The binder covers a largely hydrophobic patch on a SnoaL-like domain-containing protein from Bacteroidota, where helices, strands and loops present aromatic rings and methionines bordered by acidic side chains. It is a nanobody, numbered here sequentially along its chain.

Target: MASLYSNPAEFKDPAFGLEAVPQTREEIAAKYQEMGEMFPDIKDEVVNVYPSGANHVVVEFVSSGSAPDGTKWSLPICTIFTVENGLITKDYTYYNNTPEE

Starting nanobody: DVQLVESGGGSVQAGGSLRLSCAASGKSLSTLVVGWFRQAPGKEREGVAAGNWPAGRTYYADSVKGRFTVSLDNAENTVYLQMNSLKPEDTALYYCAATPPYFVNPLLKGFYAYWGQGTQVTVSS

Co-folded model of the target and the binder:
């Protein structure tokens, strides 16, 4: 997964605030490893893909998994990827991070 | 792994105040979601207050809004729960918990990976 990204690449993720932050490939790999450990059954289901010009792809998908106590969660997500020279240089993700019961 | 140690519990009269501390080692709390939970005798452990420190957001149960405040002292790697206008129904064993910020409901105990031992708060009428 991290090999798809430039080093560094810029990320936006509501869990970490509103600003883009640079991430090295090592940091990207650590994030995905930690997410996989916390949610072993995590899955993403692509709903729509919208290519936009030469360098952007907008993806709508649904992430789902189980909390450590077995509670199921599901979250619609929109990510805007910027792709340059065959690598993702920006990964801007938007979702409602307000908890649902 | 993250180790959490609560302190600051005790007995107070109704209307009084206490400040609980949750000191951590192993990871910076500024990278985590930190929640406060409480368990009264015969009841389930319930979420009271939480901070998603990476996102800069705080959350409160309706029963404590306006009375309790959660805060982070990053230099001391400690989260505080300031409890004001205490009521007898706030009497409980209070726990600090922490977890990485991925897809977390901050007031639900099941999302938390790391837990402290608890500190007792007793509010007399």
């Amino acid at each position: 997964m991290a090999s798809l990204y430039s080093n560094p690449a810029e990320f936006k993720d509501p869990a970490f605030g509103l600003e883009a932050v640079p991430q090295t490939r090592e940091e990207i790999a650590a994030k995905y490893q930690e997410m996989g450990e916390m949610f072993p059954d995590i899955k993403d289901e692509v709903v729509n893909v919208y290519p936009s010009g030469a360098n952007h792809v907008v993806v709508e998908f649904v992430s789902s998994g189980s909390a450590p106590d077995g509670t199921k969660w599901s979250l619609p997500i929109c990510t805007i990827f910027t792709v340059e020279n065959g690598l993702i240089t920006k990964d801007y993700t938007y979702y409602n991070n307000t908890p649902e019961e | 792994d993250v180790q959490l140690v609560e302190s600051g519990g005790g007995s107070v009269q109704a209307g009084g105040s206490l400040r609980l501390s949750c000191a951590a080692s192993g990871k910076s709390l500024s990278t985590l979601v930190v929640g406060w939970f409480r368990q009264a005798p015969g009841k389930e452990r319930e979420g009271v207050a939480a901070g998603n420190w990476p996102a800069g957001r705080t959350y409160y149960a309706d029963s404590v809004k306006g009375r309790f405040t959660v805060s982070l002292d990053n230099a001391e790697n400690t989260v505080y729960l300031q409890m004001n206008s205490l009521k007898p129904e706030d009497t409980a064993l209070y726990y600090c918990a922490a977890t990485p910020p991925y897809f977390v409901n901050p007031l639900l105990k099941g999302f938390y990976a790391y837990w402290g031992q608890g500190t007792q708060v007793t509010v007399s009428s």

All structures and binding effects come from scoring computer-generated interfaces, not from measurement. Initially, the binder's CDR3 sets Tyr102 and Phe103 against the patch, while its Lys27 forms a salt bridge with target Glu34. Each variant mutates the reference, meaning the best binder so far.

## Variant 1: position 54

With histidine in place of Pro54 in CDR2, the binder is predicted to grip the target about the same. Histidine keeps proline's packing against target Phe16 and hydrogen-bonds to its backbone, while binder Asn52 gains a bond to the target's Ala15 backbone. These additions bring no clear benefit, and proline stays.

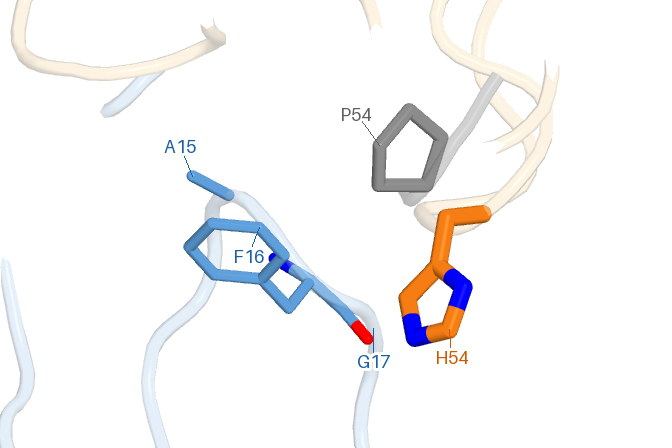
Histidine in place of Pro54 near target Ala15, Phe16 and Gly17, with the old side chain gray, the new orange and the target blue. Dashes in these pictures mark polar contacts in a single prediction; the description keeps to bonds found in a majority of the models.

## Variant 2: positions 54, 59, 102 and 111

Leucine in place of Pro54, phenylalanine in place of Tyr59, lysine in place of Tyr102 and tryptophan in place of Phe111 may together weaken predicted binding. No reliable placement emerges. Losing Tyr102's packing on target Phe16, Lys31, Glu34 and Met35 could matter, but four simultaneous mutations obscure the cause.

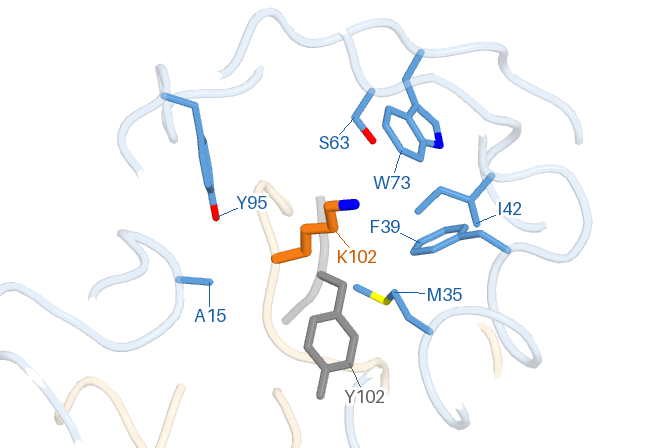
Lysine in place of Tyr102, with target Met35, Phe39 and Trp73 among the residues shown.

## Variant 3: position 55

Built with leucine in place of Ala55, this variant is the weaker predicted binder. Alanine only grazes the target from Pro14 to Gly17, and with leucine the docking becomes uncertain. There may be too little room for a large side chain.

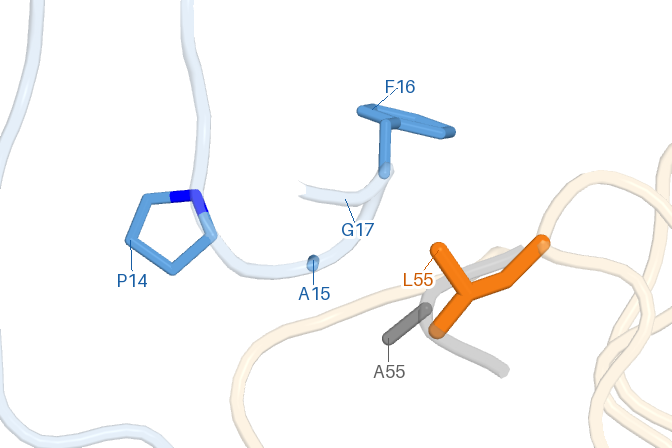
Leucine in place of Ala55 beside target Pro14 through Gly17.

## Variant 4: positions 105 and 109

With aspartate in place of Asn105 and proline in place of Lys109, the modelled grip is about the same. Aspartate rests on target Pro99 as asparagine does, and neither residue at 109 makes lasting contact. Other contacts rearrange without net gain, so the reference stands.

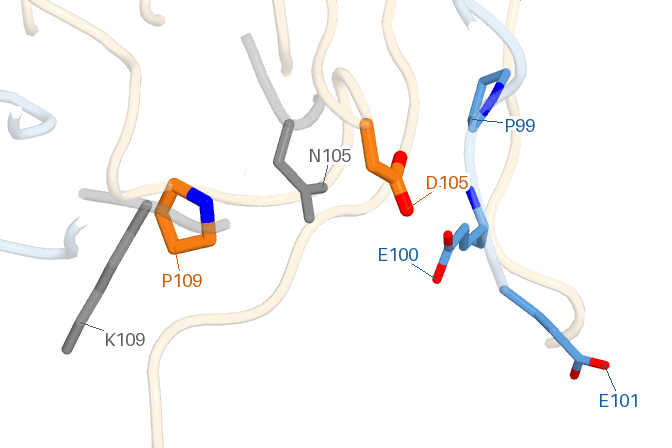
Aspartate in place of Asn105 and proline in place of Lys109, with target Pro99, Glu100 and Glu101.

## Variant 5: positions 103 and 111

Aspartate in place of Phe103 and leucine in place of Phe111 are expected to make binding less potent. The original rings sit against target Met35, Phe39, Trp73, Leu75 and Ile77, and against Ala67, respectively. The variant finds no convincing orientation. Burying a charge in that greasy pocket is probably costly, though leucine may contribute.

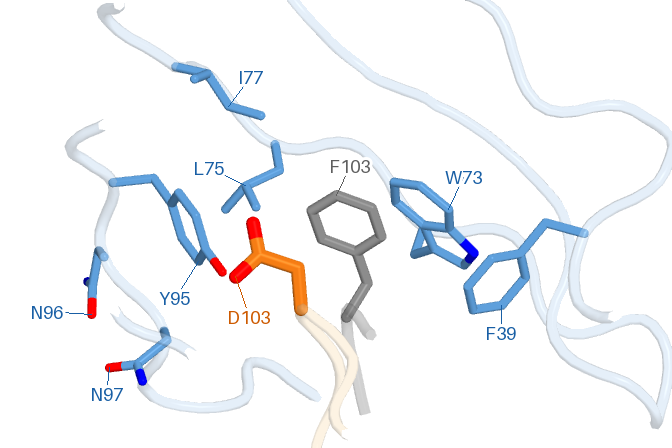
Aspartate in place of Phe103 near target Phe39, Trp73 and Leu75, with the variant laid onto the earlier design's pose.

## Variant 6: positions 103 and 113

The variant with tryptophan in place of Phe103 and lysine in place of Ala113 is a much stronger binder in the model. Tryptophan keeps target Phe39, Trp73 and Leu75 while exchanging Met35 and Ile77 for Tyr95, so its broader ring plausibly suits these aromatic surroundings. Where alanine has no regular partner, lysine forms a salt bridge with target Glu34 and lies against Met38. Either could drive the gain, and both enter the reference.

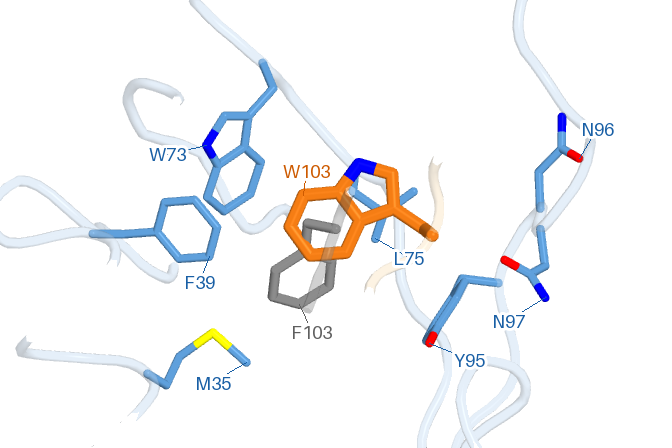
Tryptophan in place of Phe103 among target Phe39, Trp73, Leu75 and Tyr95.

## Variant 7: position 106

With threonine in place of Pro106, the predicted grip is worse. Proline has no persistent contact in this reference, threonine merely brushes target Pro99, and binder Trp103 loses its packing on target Phe39. Proline's rigidity may help shape the loop in this setting, and it stays.

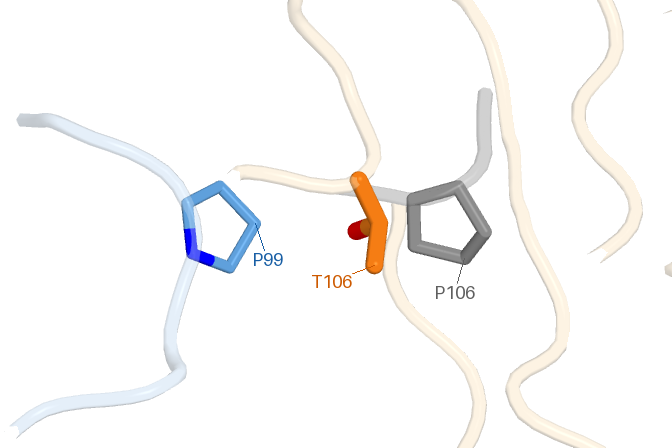
Threonine in place of Pro106 near target Pro99.

## Variant 8: position 55

Glycine in place of Ala55 is predicted to make binding far less potent. Both residues only skim target Ala15, Phe16 and Gly17, with glycine also grazing Pro14, so contacts hardly explain the drop. Extra backbone flexibility is one possibility.

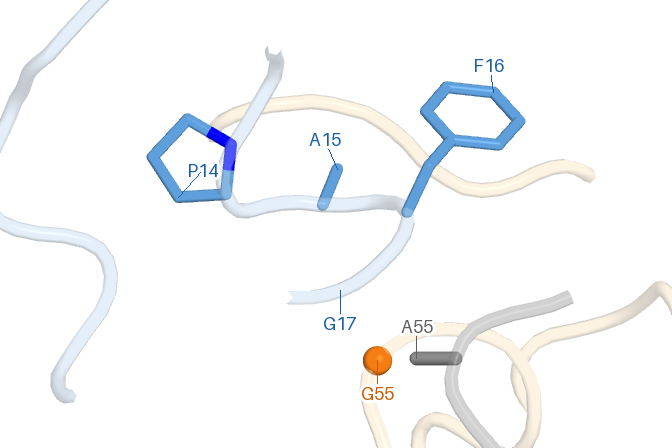
Glycine in place of Ala55 beside target Pro14 through Gly17.

## Variant 9: position 52

Made with tyrosine in place of Asn52, this variant is computed to bind much more weakly. A hydrogen bond to the target's Ala15 backbone gives way to packing on Ala15 and Phe16. The bulky ring may fit poorly so close to the target's main chain.

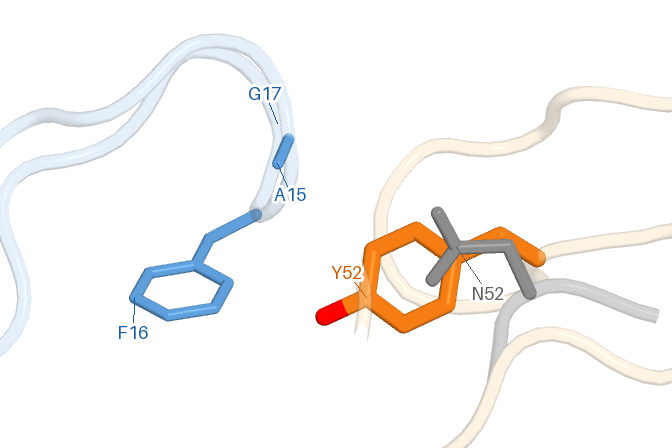
Tyrosine in place of Asn52 near target Ala15, Phe16 and Gly17.

## Variant 10: positions 106 and 110

With threonine in place of Pro106 and arginine in place of Gly110, the binder is expected to hold on less well. Glycine just skims target Ala67 to Asp69, whereas arginine leans on Ala67 and hydrogen-bonds to Thr71 and the Lys72 backbone. However, binder Phe111 loses target Phe39, and position 106 still lacks a partner. Threonine alone is already unfavorable, so arginine's effect is unclear.

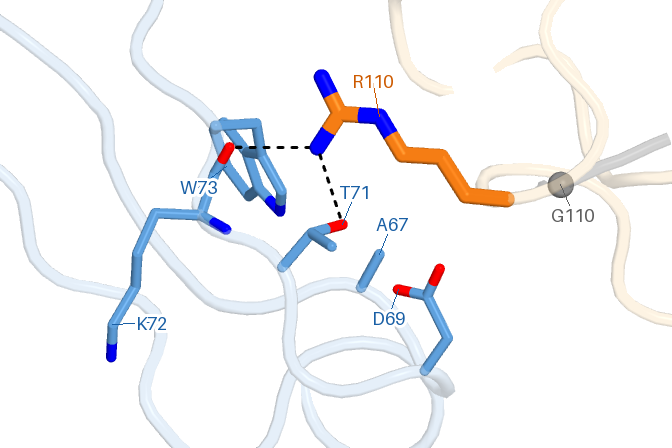
Arginine in place of Gly110 near target Ala67, Thr71 and Lys72.

## Variant 11: position 102

Isoleucine in place of Tyr102 may leave predicted potency unchanged. Tyrosine touches target Met35, Met38 and Phe39, while isoleucine keeps only Met38, which binder Pro100 now also reaches. A smaller hydrophobe seems sufficient here, but tyrosine stays.

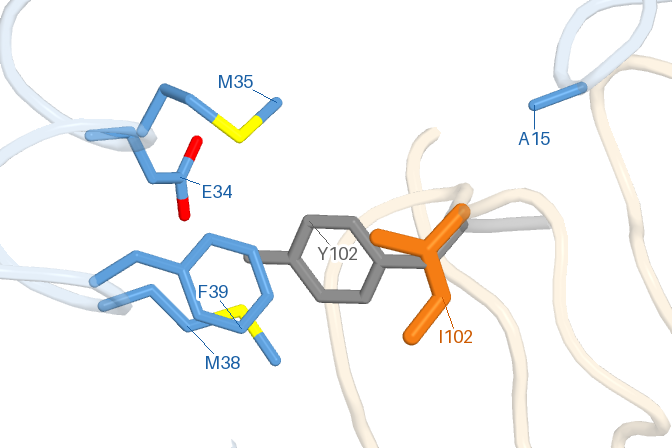
Isoleucine in place of Tyr102 near target Met35, Met38 and Phe39.

## Variant 12: position 108

The variant with asparagine in place of Leu108 is the stronger predicted binder. Neither residue consistently touches the target, so contacts give no explanation. A polar side chain may simply suit this part of the loop. Asparagine joins the reference.

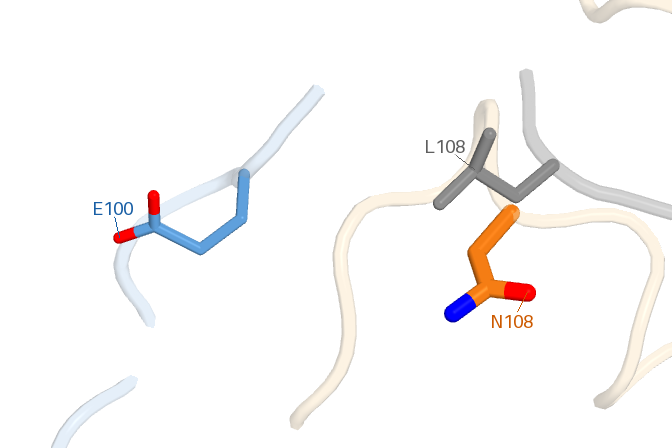
Asparagine in place of Leu108, shown with target Glu100.

## Variant 13: positions 52, 101, 105 and 106

With leucine in place of Asn52, methionine in place of Pro101, phenylalanine in place of Asn105 and threonine in place of Pro106, the modelled grip improves. The binder shifts position. Leucine packs on target Ala15 instead of bonding to its backbone, a role binder Ala55 takes over. Methionine reaches target Phe39, Ala67 and Trp73, whereas proline touches Ala15 and Phe16.

Previously loose positions now engage the target's tail: phenylalanine rests on Pro99, and both it and threonine hydrogen-bond to the Glu100 backbone. Threonine's value may therefore depend on its neighbors. All four mutations carry forward, with no way to divide the credit.

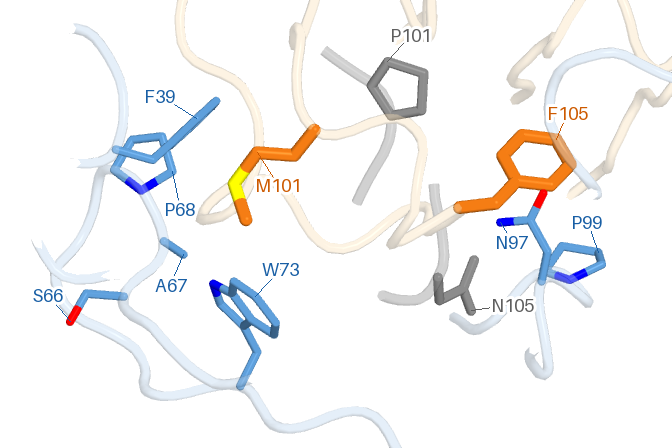
Methionine in place of Pro101 and phenylalanine in place of Asn105 near target Phe39, Trp73 and Pro99, with the old binder laid onto the new pose.

## Variant 14: positions 103, 106, 108 and 110

Leucine in place of Trp103, proline in place of Thr106, aspartate in place of Asn108 and glutamate in place of Gly110 sharply reduce predicted potency. No dependable complex emerges. The variant gives up tryptophan's extensive packing and threonine's hydrogen bond, and adds acids at positions that lie near target Asp69, Glu100 and Glu101. Any of these could hurt.

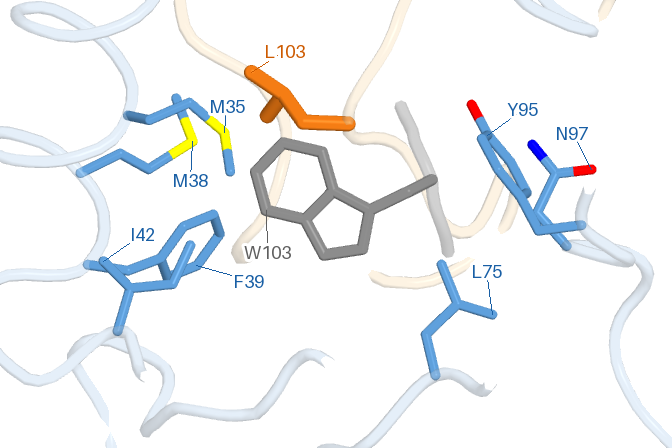
Leucine in place of Trp103 near target Met35, Phe39, Leu75 and Tyr95.

## Variant 15: positions 55 and 101

Carrying valine in place of Ala55 and leucine in place of Met101, this variant is computed to be the weaker binder. Valine touches target Ala15 and Gly17 but loses alanine's backbone hydrogen bond. Leucine keeps target Phe39 and Trp73 but misses Ala67. Branched side chains may fit either site less well.

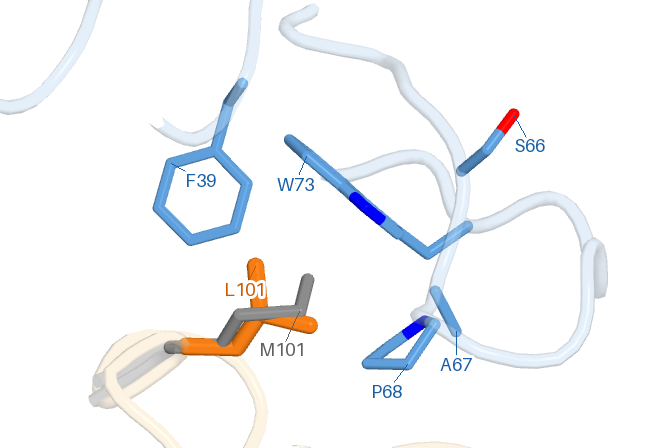
Leucine in place of Met101 near target Phe39, Ala67 and Trp73.

## Variant 16: positions 105 and 111

With tyrosine in place of Phe105 and isoleucine in place of Phe111, the predicted grip is far worse. Tyrosine lies along target Pro99 to Glu101 without the backbone bond to Glu100. Isoleucine only grazes target Pro68, abandoning Ala67, Thr71 and Trp73. Binder Arg57 and Tyr59 also lose target Asn97 and Glu101, respectively, suggesting a wider loosening that either mutation could cause.

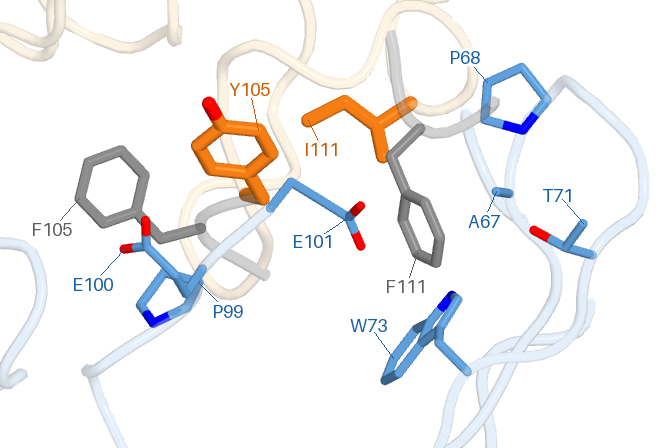
Tyrosine in place of Phe105 and isoleucine in place of Phe111, with target Ala67, Trp73 and Pro99 through Glu101.

## What this target wants

Variant 13 is the best overall, with a confidently modelled interface and far stronger predicted binding than the start.

Final nanobody: DVQLVESGGGSVQAGGSLRLSCAASGKSLSTLVVGWFRQAPGKEREGVAAGLWPAGRTYYADSVKGRFTVSLDNAENTVYLQMNSLKPEDTALYYCAATPMYWVFTLNKGFYKYWGQGTQVTVSS

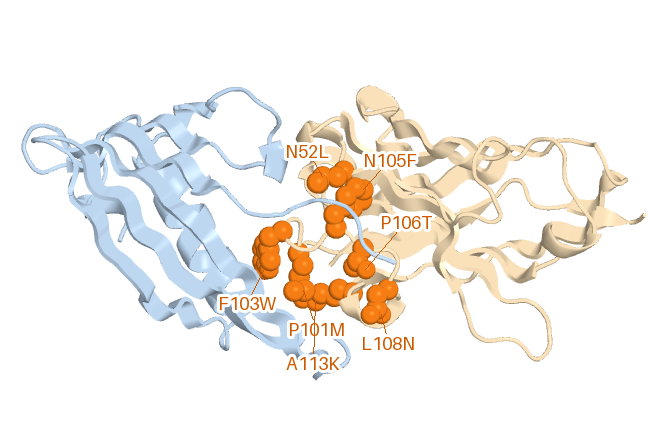
The final complex, with the target pale blue, the binder pale orange and side chains differing from the start as orange spheres.

The predictions favor a hydrophobic CDR3 around target Phe39 and Trp73: a large aromatic at binder position 103, flexible methionine at 101 and phenylalanine at 111. Binder Phe105, Thr106 and Leu107 secure the target's tail through hydrogen bonds to the Glu100 backbone, while Gly110 pairs with the target's Asp69 backbone. Much of this support comes from combined mutations.

In CDR2, they favor alanine at 55 and, in the final arrangement, leucine at 52, both against target Ala15. Asparagine is preferred to leucine at 108, and positions 54 and 102 tolerate some change. They argue against tyrosine at 52, shrinking or enlarging Ala55 and, less certainly, losing the rings at 103 and 111 or adding acids to the pocket or at 108 and 110 together.